Antibody Fv variants against an Rv0428c-like SH3 domain protein

The target was the histone acetyltransferase Rv0428c-like SH3 domain-containing protein from Actinomycetota: MNQGLEATFSALIGKRVTIRLHEPEGGFRDIVGHLESPITLRNRHGKLIEFSHDEIALWKEVVEIK

The starting Fv, with heavy (HC) and light (LC) chains each numbered sequentially, was: VH: QVQLVQSGAEVKKPGSSVKVSCKASGGTVNDVALHWVRQAPGQGLEWMGEIRPTEDYIDYNQRFKGRVTITADESTSTAYMELSSLRSEDTAVYYCARPPQGKSETGLAIWGQGTLVTVSS VL: DIVMTQTPLSLSVTPGQPASISCRSSQSLKDFKGVDLLHWYLQKPGQSPQLLIYEASKRASGVPDRFSGSGSGTDFTLKISRVEAEDVGVYYCMQGVDFPLTFGQGTKLEIK

Structure prediction before any mutation:
């Protein structure tokens, strides 16, 4: 269920996440970066990436240890 | 098409460290996650962690916390796994593995040949 | 951690006969879009594991159609319609939905 992701990602703004997105033709792509809004993140190269919650297969917060 | 070639077998003493390399040929090490999986003799498979080099992202199995370090060198298309404070139960074949070229999926279609690490006194 | 339980742990099959291997998970393996992130591998003697089935039912490239996967959620089955000598080895299921990634304990297939 994606309904809770709006609130969840809003609470994680500024945090680093990894998001796996379904591709329309099959397969996945991954994006990794700091959330700037519930639907955008900025990757390590400074690019702002917009994503749809409807495409999300999996996600997690990246814990910065190690 | 992409092949993963690992460094050769090693014999180590308890308390030492080992660093296993995994070189990608016919592709890059950085377009999908690279995973490390080990297998003790006669035993099953155990996931150790993953790295996504271009995203500066690493995730470790907490069972190995503090003993495993996974790194990559994009210029040589080579990833490394270092296991420290070795014990006899760390004797295993260590594999690198990844999804198909250009896909980020957890199905591990491409495996290295494995590296036997023997820990004995 | 998601626990993956395989049954049986050992299987002895007459060539040409079918074989079936079960894998159960302690939690659903569905991603947010309902895709079952359950994968099957075969490790032939002396070899690295090879992917047979991904996402519960999709055959990997080059895998013969006598191999099929089915199931959903927490219950999955790998079937071999007619076992051949080259199918000997250890079969593993693996979940890809939550970290750490975890494998079943393996099912050894032998020819009798």
């Amino acid at each position: 269920m994606n309904q809770g992701l709006e609130a969840t990602f809003s609470a994680l703004i500024g945090k680093r996440v990894t998001i796996r997105l379904h591709e329309p033709e099959g397969g996945f792509r991954d994006i990794v970066g700091h959330l700037e809004s519930p639907i955008t993140l900025r990757n390590r190269h400074g690019k702002l990436i917009e994503f749809s919650h409807d495409e999300i297969a999996l996600w997690k917060e990246v814990v910065e240890i190690k | 098409q992409v092949q993963l070639v690992q460094s050769g077998a090693e014999v180590k003493k308890p308390g030492s460290s080992v660093k296993v390399s995994c070189k990608a040929s016919g592709g890059t090490v950085n377009d999908v996650a690279l995973h490390w999986v080990r297998q003790a003799p006669g035993q099953g498979l155990e996931w150790m962690g993953e790295i996504r080099p271009t995203e500066d992202y690493i995730d470790y199995n907490q069972r190995f916390k503090g003993r495993v370090t996974i790194t990559a060198d994009e210029s040589t298309s080579t990833a490394y796994m270092e296991l420290s404070s070795l014990r006899s139960e760390d004797t295993a074949v260590y594999y690198c593995a990844r999804p198909p070229q250009g896909k980020s999926e957890t199905g591990l279609a491409i495996w290295g040949q494995g590296t036997l690490v023997t820990v004995s006194s | 951690d998601i626990v993956m339980t395989q049954t049986p742990l050992s299987l002895s099959v007459t060539p040409g006969q079918p074989a079936s291997i079960s894998c159960r998970s302690s939690q659903s393996l569905k991603d947010f879009k309902g895709v079952d992130l359950l994968h099957w591998y075969l490790q032939k003697p002396g070899q690295s594991p090879q992917l047979l089935i991904y996402e519960a039912s999709k055959r990997a490239s080059g895998v013969p159609d006598r191999f099929s996967g089915s199931g959903s959620g927490t219950d999955f089955t790998l079937k071999i319609s007619r076992v051949e000598a080259e199918d000997v080895g250890v079969y593993y299921c693996m979940q890809g939905v939550d970290f750490p990634l975890t494998f079943g304990q393996g099912t050894k297939l032998e020819i009798k």

However plausible, the structures and binding effects described here were computed, not measured.

The first step, LC p.Leu37Ala, shortened a CDR-L1 side chain that rested against target Leu58. Taken alone, this variant was predicted to bind less tightly than the starting design, which remained the current lead. It could not be placed reliably on the target, but alanine was probably too short to preserve the hydrophobic contact.

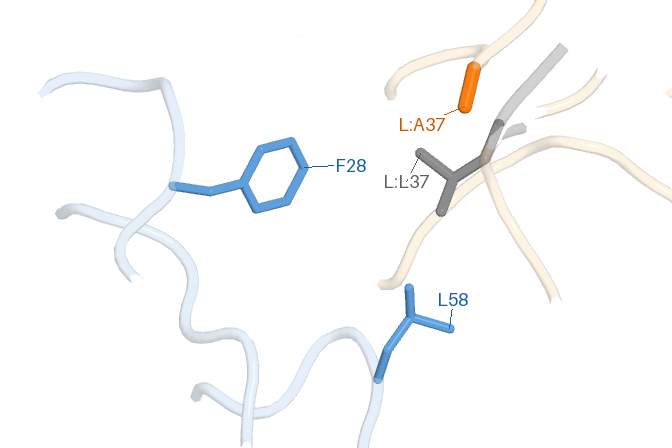
LC p.Leu37Ala near target Phe28 and Leu58, with the old side chain gray, the new one orange and target residues blue. Throughout, dashed lines are the polar contacts of just the one model drawn; some don't hold up in repeat predictions, and the text doesn't count them.

Next came LC p.Asp31Leu/p.Lys33Leu/p.Glu55Ser. LC Asp31 had hydrogen-bonded to target His22 and touched Ala57 and Leu58, LC Lys33 had met target His22 and the Asp54 backbone, and LC Glu55 in CDR-L2 had grazed target Phe28. The combination impaired predicted binding. No dependable structure emerged, though leucine side chains could not have supplied the CDR-L1 hydrogen bonds.

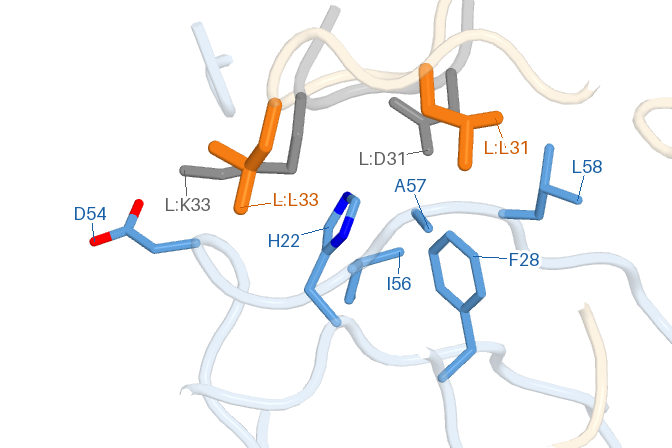
LC p.Asp31Leu/p.Lys33Leu near target His22, Asp54, Ala57 and Leu58.

HC p.Ser104Lys replaced a CDR-H3 serine lying against target Phe28. According to the prediction, this variant bound far better, and it became the current lead. HC Lys104 lay along target Gly26 and formed a main-chain hydrogen bond with Gly27. HC Thr106 also reached target Gly27 and HC Glu50 paired with target Arg20, although HC Tyr57 lost its bond to target Lys60. The benefit may have come from reseating the loop, since the lysine itself formed no salt bridge.

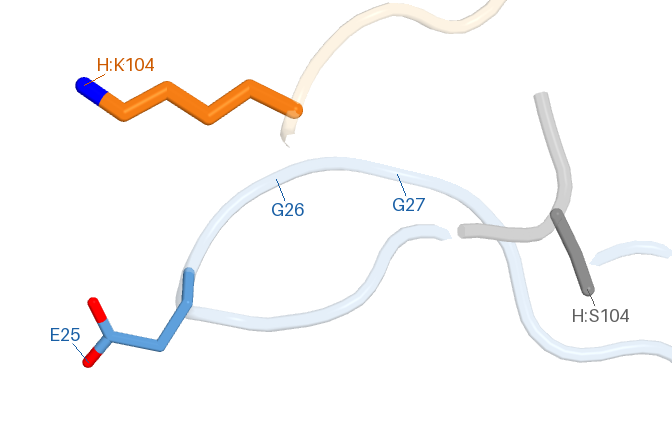
HC p.Ser104Lys beside target Glu25, Gly26 and Gly27, with the old binder superimposed on the new pose.

HC p.Arg52Lys was then paired with LC p.Phe32Lys. HC Arg52 in CDR-H2 had bonded to target Thr18 and Asp30, while LC Phe32 in CDR-L1 had nestled among target Leu5, Ile56 and Trp59. The variant was expected to lose affinity and was dropped. HC Lys52 reproduced the arginine's contacts, whereas LC Lys32 exchanged target Trp59 for Asp54. A charge in that hydrophobic patch was a plausible cost, though it was not tested separately.

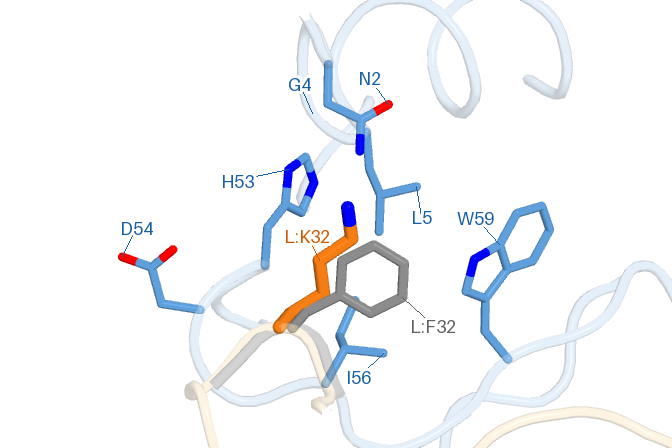
LC p.Phe32Lys among target Leu5, Asp54, Ile56 and Trp59.

HC p.Lys104Leu with LC p.Phe32Gln/p.Phe99Met altered the lysine beside target Gly26, the ring in that same patch, and a CDR-L3 ring against target Leu58 and Lys60. In their presence, modelled binding appeared diminished. HC Leu104 only skimmed the target loop, leaving the Gly27 bond to HC Lys103. LC Gln32 lost target Trp59, and LC Met99 lost target Lys60. Poorer packing at any of these sites could have been responsible.

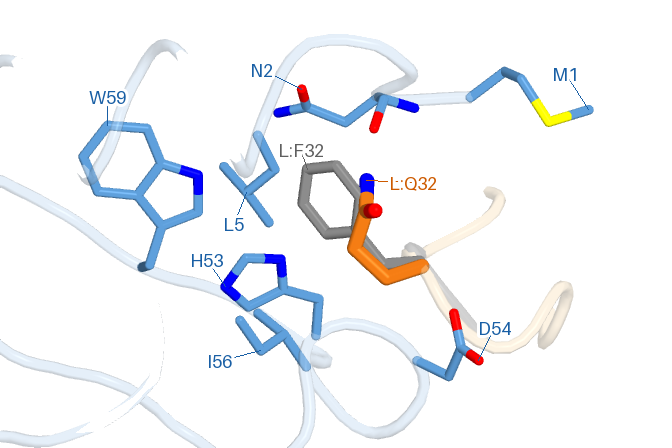
LC p.Phe32Gln near target Leu5, Asp54, Ile56 and Trp59.

The next step combined HC p.Pro99Arg, at a CDR-H3 position without a stable target contact, and LC p.Phe32Leu, again replacing the ring beside target Leu5 and Trp59. With both, the binder was predicted to bind far more tightly and became the current lead. HC Arg99 lay against target Phe28 and formed a salt bridge with Asp30, despite the nearby positive charge of Arg20. LC Leu32 fitted against target Ile56 and Ala57, its main-chain bond shifting to Ala57. Either change might have outweighed the loss of the salt bridges from HC Glu50 to target Arg20 and from LC Lys33 to target Glu55.

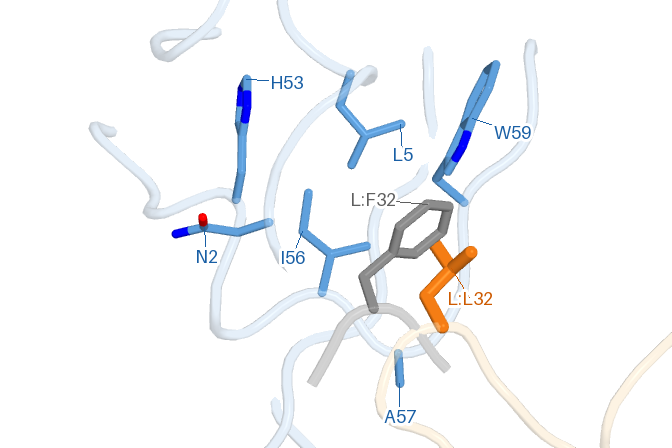
LC p.Phe32Leu near target Leu5, Ile56, Ala57 and Trp59.

HC p.Ala33Ile/p.Arg52Leu came with LC p.Lys33Arg. HC Ala33 in CDR-H1 had made no lasting contact, HC Arg52 had bonded to target Thr18 and Asp30 close to Arg20, and LC Lys33 had touched target His22 and Asp54. Taken together, the replacements were predicted to tighten binding, and all were carried forward. HC Ile33 reached target Asp30, HC Leu52 barely met the surface, and LC Arg33 extended to target Glu55. HC Glu55 also gained hydrogen bonds to target Asn43 and the Arg44 backbone. With HC Arg99 already serving target Asp30, removing another arginine may have eased repulsion, but the contributions could not be separated.

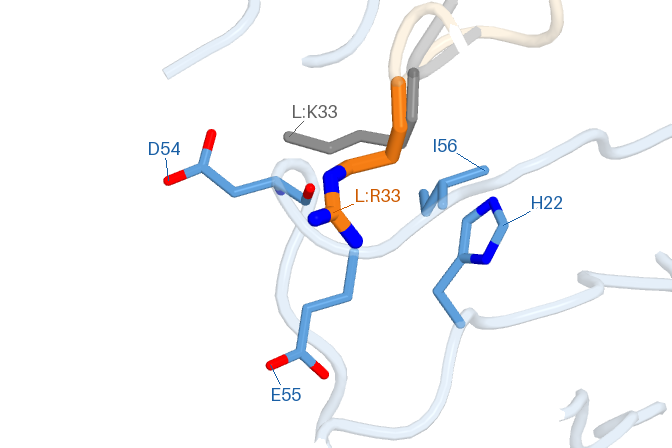
LC p.Lys33Arg beside target His22, Asp54 and Glu55.

HC p.Thr54Ser and LC p.Asp31Trp/p.Arg33His followed. HC Thr54 in CDR-H2 had hydrogen-bonded to target Arg44 and His45, LC Asp31 to target His22, and LC Arg33 to the target Asp54 backbone. This set severely impaired predicted binding and gave no trustworthy arrangement of the complex. Crowding by tryptophan and lost CDR-L1 hydrogen bonds were possible causes.

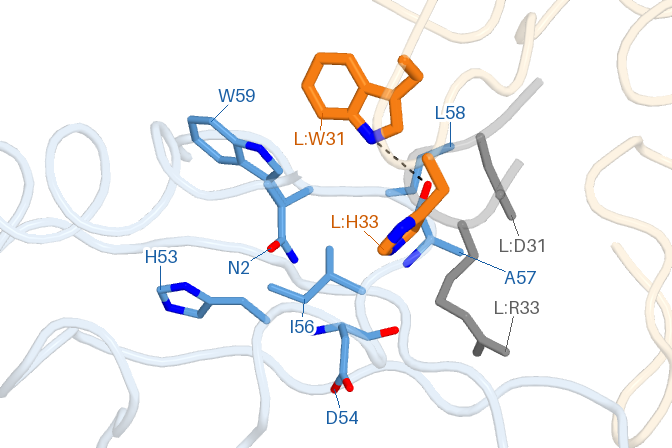
LC p.Asp31Trp/p.Arg33His near target Asp54, Ile56, Ala57 and Leu58.

HC p.Leu52Phe/p.Thr54Asp changed the leucine that grazed target Asp30 and Val32 and the threonine bonded to target Arg44 and His45. According to the prediction, the variant bound about as well as the current lead, which was retained. HC Phe52 made fuller contact with target Asp30 and Val32, while HC Asp54 kept the backbone bonds but lost the side-chain bond to target His45. Small gains and losses may have cancelled.

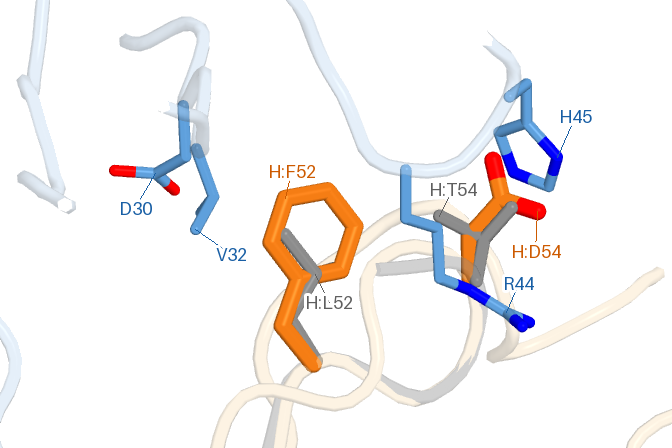
HC p.Leu52Phe/p.Thr54Asp near target Asp30, Val32, Arg44 and His45.

HC p.Tyr57Trp was joined by LC p.Leu32Val. The CDR-H2 tyrosine had covered target Thr18, Val32, Lys60 and Val62, hydrogen-bonding to the lysine, and the leucine had met target Ile56 and Ala57. The variant was expected to lose a great deal of affinity. HC Trp57 gave up target Lys60, and LC Val32 touched only target Asn2, without its main-chain bond. The missing hydroxyl and the shorter, beta-branched valine could both have contributed.

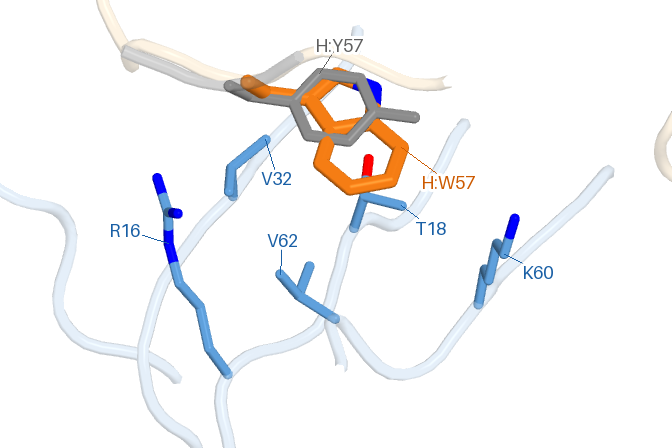
HC p.Tyr57Trp among target Thr18, Val32, Lys60 and Val62.

HC p.Lys104Asn with LC p.Asp31Met replaced the residues bonded to target Gly27 and His22, respectively. In their presence, computed binding appeared greatly diminished, and the complex was too uncertain to interpret. As with leucine and tryptophan, methionine at LC 31 accompanied an unreliable placement. This suggested that the aspartate helped position CDR-L1, although each of those variants carried other changes.

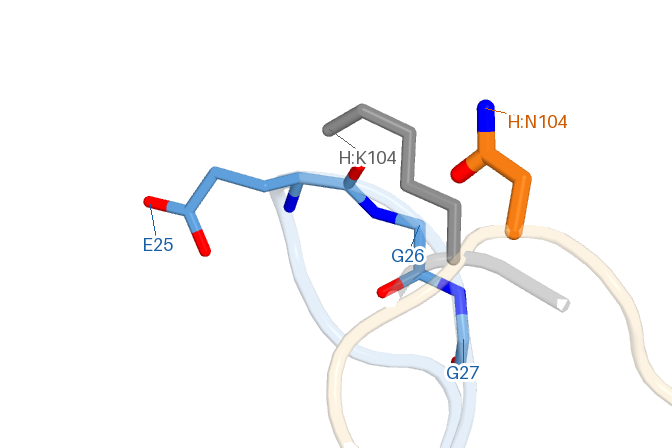
HC p.Lys104Asn beside target Glu25, Gly26 and Gly27.

HC p.Ile58Tyr and LC p.Arg33Lys/p.Val35Ser changed a CDR-H2 isoleucine against target Ile65, the arginine reaching target Glu55, and a CDR-L1 valine against target His22. With these, the binder was modelled to bind about as tightly, so the current lead stood. HC Tyr58 still met target Ile65, LC Lys33 lost target Glu55 but held the Asp54 backbone, and LC Ser35 only brushed target His22. A new bond from HC Arg99 to the target Phe28 backbone perhaps helped offset the thinner packing.

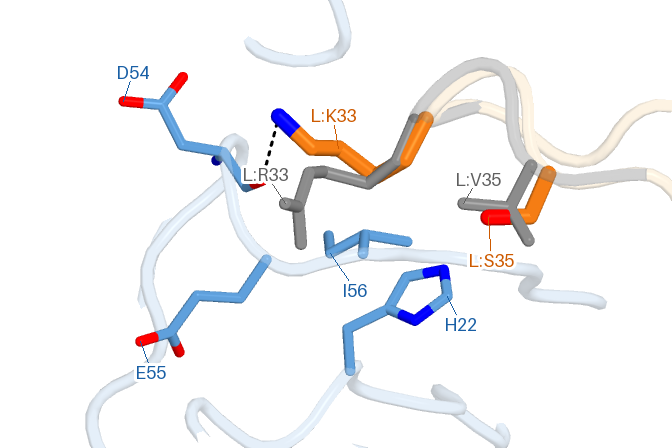
LC p.Arg33Lys/p.Val35Ser near target His22, Asp54 and Glu55.

HC p.Leu52Phe, at the edge of target Asp30 and Val32, returned with LC p.Leu32Glu/p.Arg33Glu, whose original residues had lined the target from Asp54 to Ala57. As a group, they were predicted to bind less tightly than the current lead. HC Phe52 again packed more closely and LC Glu32 kept the leucine's contacts, but LC Glu33 lost the bond to target Asp54, and HC Glu55 released target Asn43 and Arg44. The acidic target residues Asp54 and Glu55 probably repelled the added carboxylates.

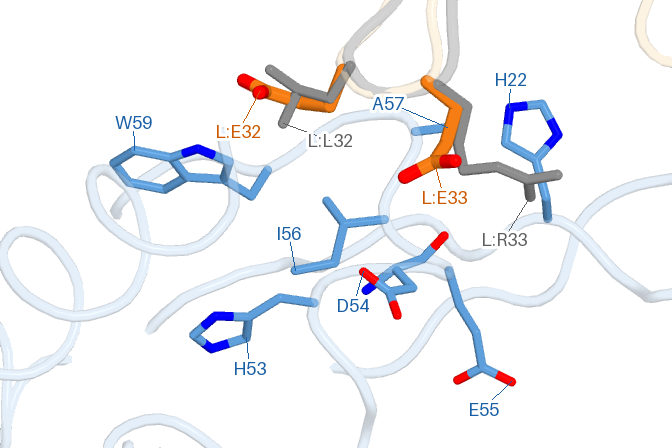
LC p.Leu32Glu/p.Arg33Glu near target His22, Asp54, Glu55, Ile56 and Ala57.

HC p.Tyr57Ala removed the ring spanning target Thr18, Val32, Lys60 and Val62. It was informative because it impaired predicted binding on its own. HC Ala57 reached only target Val32, and neighbouring HC Asp56 lost target Arg16 and Arg44. The tyrosine apparently both covered the target's strands and steadied CDR-H2.

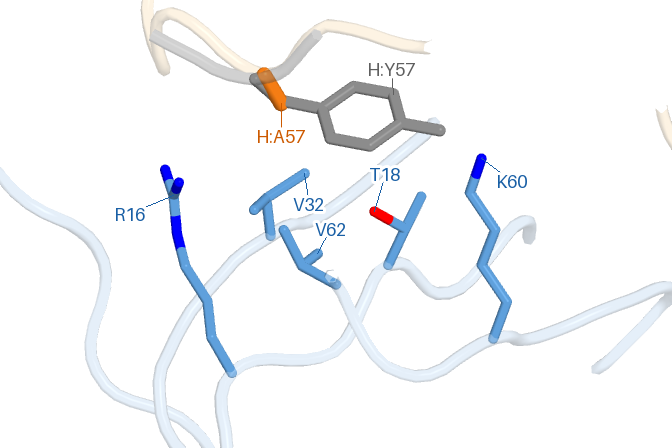
HC p.Tyr57Ala near target Arg16, Thr18, Val32, Lys60 and Val62.

HC p.Glu50Thr/p.Arg99Thr came with LC p.Glu55Ala. HC Glu50 and HC Arg99 had formed salt bridges with target Lys60 and Asp30, respectively, while LC Glu55 had no regular partner. The variant was expected to lose affinity. None of the new residues engaged the target steadily, and HC Tyr57 also lost target Lys60, so the missing charge pairs were the likely cause.

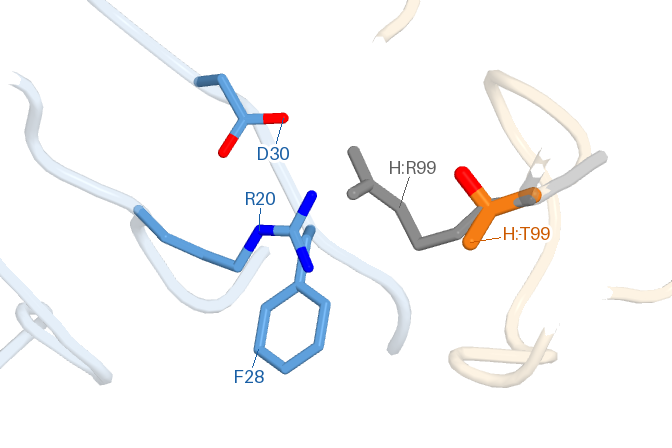
HC p.Arg99Thr near target Arg20, Phe28 and Asp30.

The best design overall, predicted to bind far better than the start, carried HC p.Ala33Ile/p.Arg52Leu/p.Pro99Arg/p.Ser104Lys and LC p.Phe32Leu/p.Lys33Arg: VH: QVQLVQSGAEVKKPGSSVKVSCKASGGTVNDVILHWVRQAPGQGLEWMGEILPTEDYIDYNQRFKGRVTITADESTSTAYMELSSLRSEDTAVYYCARRPQGKKETGLAIWGQGTLVTVSS VL: DIVMTQTPLSLSVTPGQPASISCRSSQSLKDLRGVDLLHWYLQKPGQSPQLLIYEASKRASGVPDRFSGSGSGTDFTLKISRVEAEDVGVYYCMQGVDFPLTFGQGTKLEIK

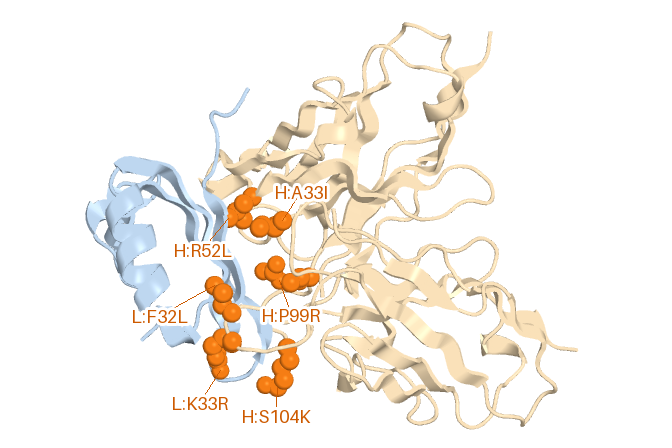
The final complex, with the target pale blue, the binder pale orange and side chains differing from the start as orange spheres.

Against this target, the predictions favored an interface carried by CDR-H2, CDR-H3 and CDR-L1. On the heavy chain, that meant tyrosine at 57 over the target's strands, acidic residues at 50 and 59 facing target Lys60, arginine at 99 for target Phe28 and Asp30, and lysine at 104 beside target Gly26 and Gly27. Only that lysine's benefit was isolated. HC 54 to 56 supplied backbone hydrogen bonds, and hydrophobic residues suited HC 33 and 52 once HC Arg99 was present.

On the light chain, the predictions favored aspartate at 31 for target His22, leucines at 32 and 37 for the hydrophobic surface, and arginine or lysine at 33 toward target Asp54 and Glu55. They disfavored trimming HC Tyr57 or LC Leu37 to alanine. Judging from combined replacements, they also disfavored hydrophobic residues at LC 31, polar residues or valine at LC 32, a negative charge at LC 33, and removal of the heavy chain's salt bridges at 50 and 99.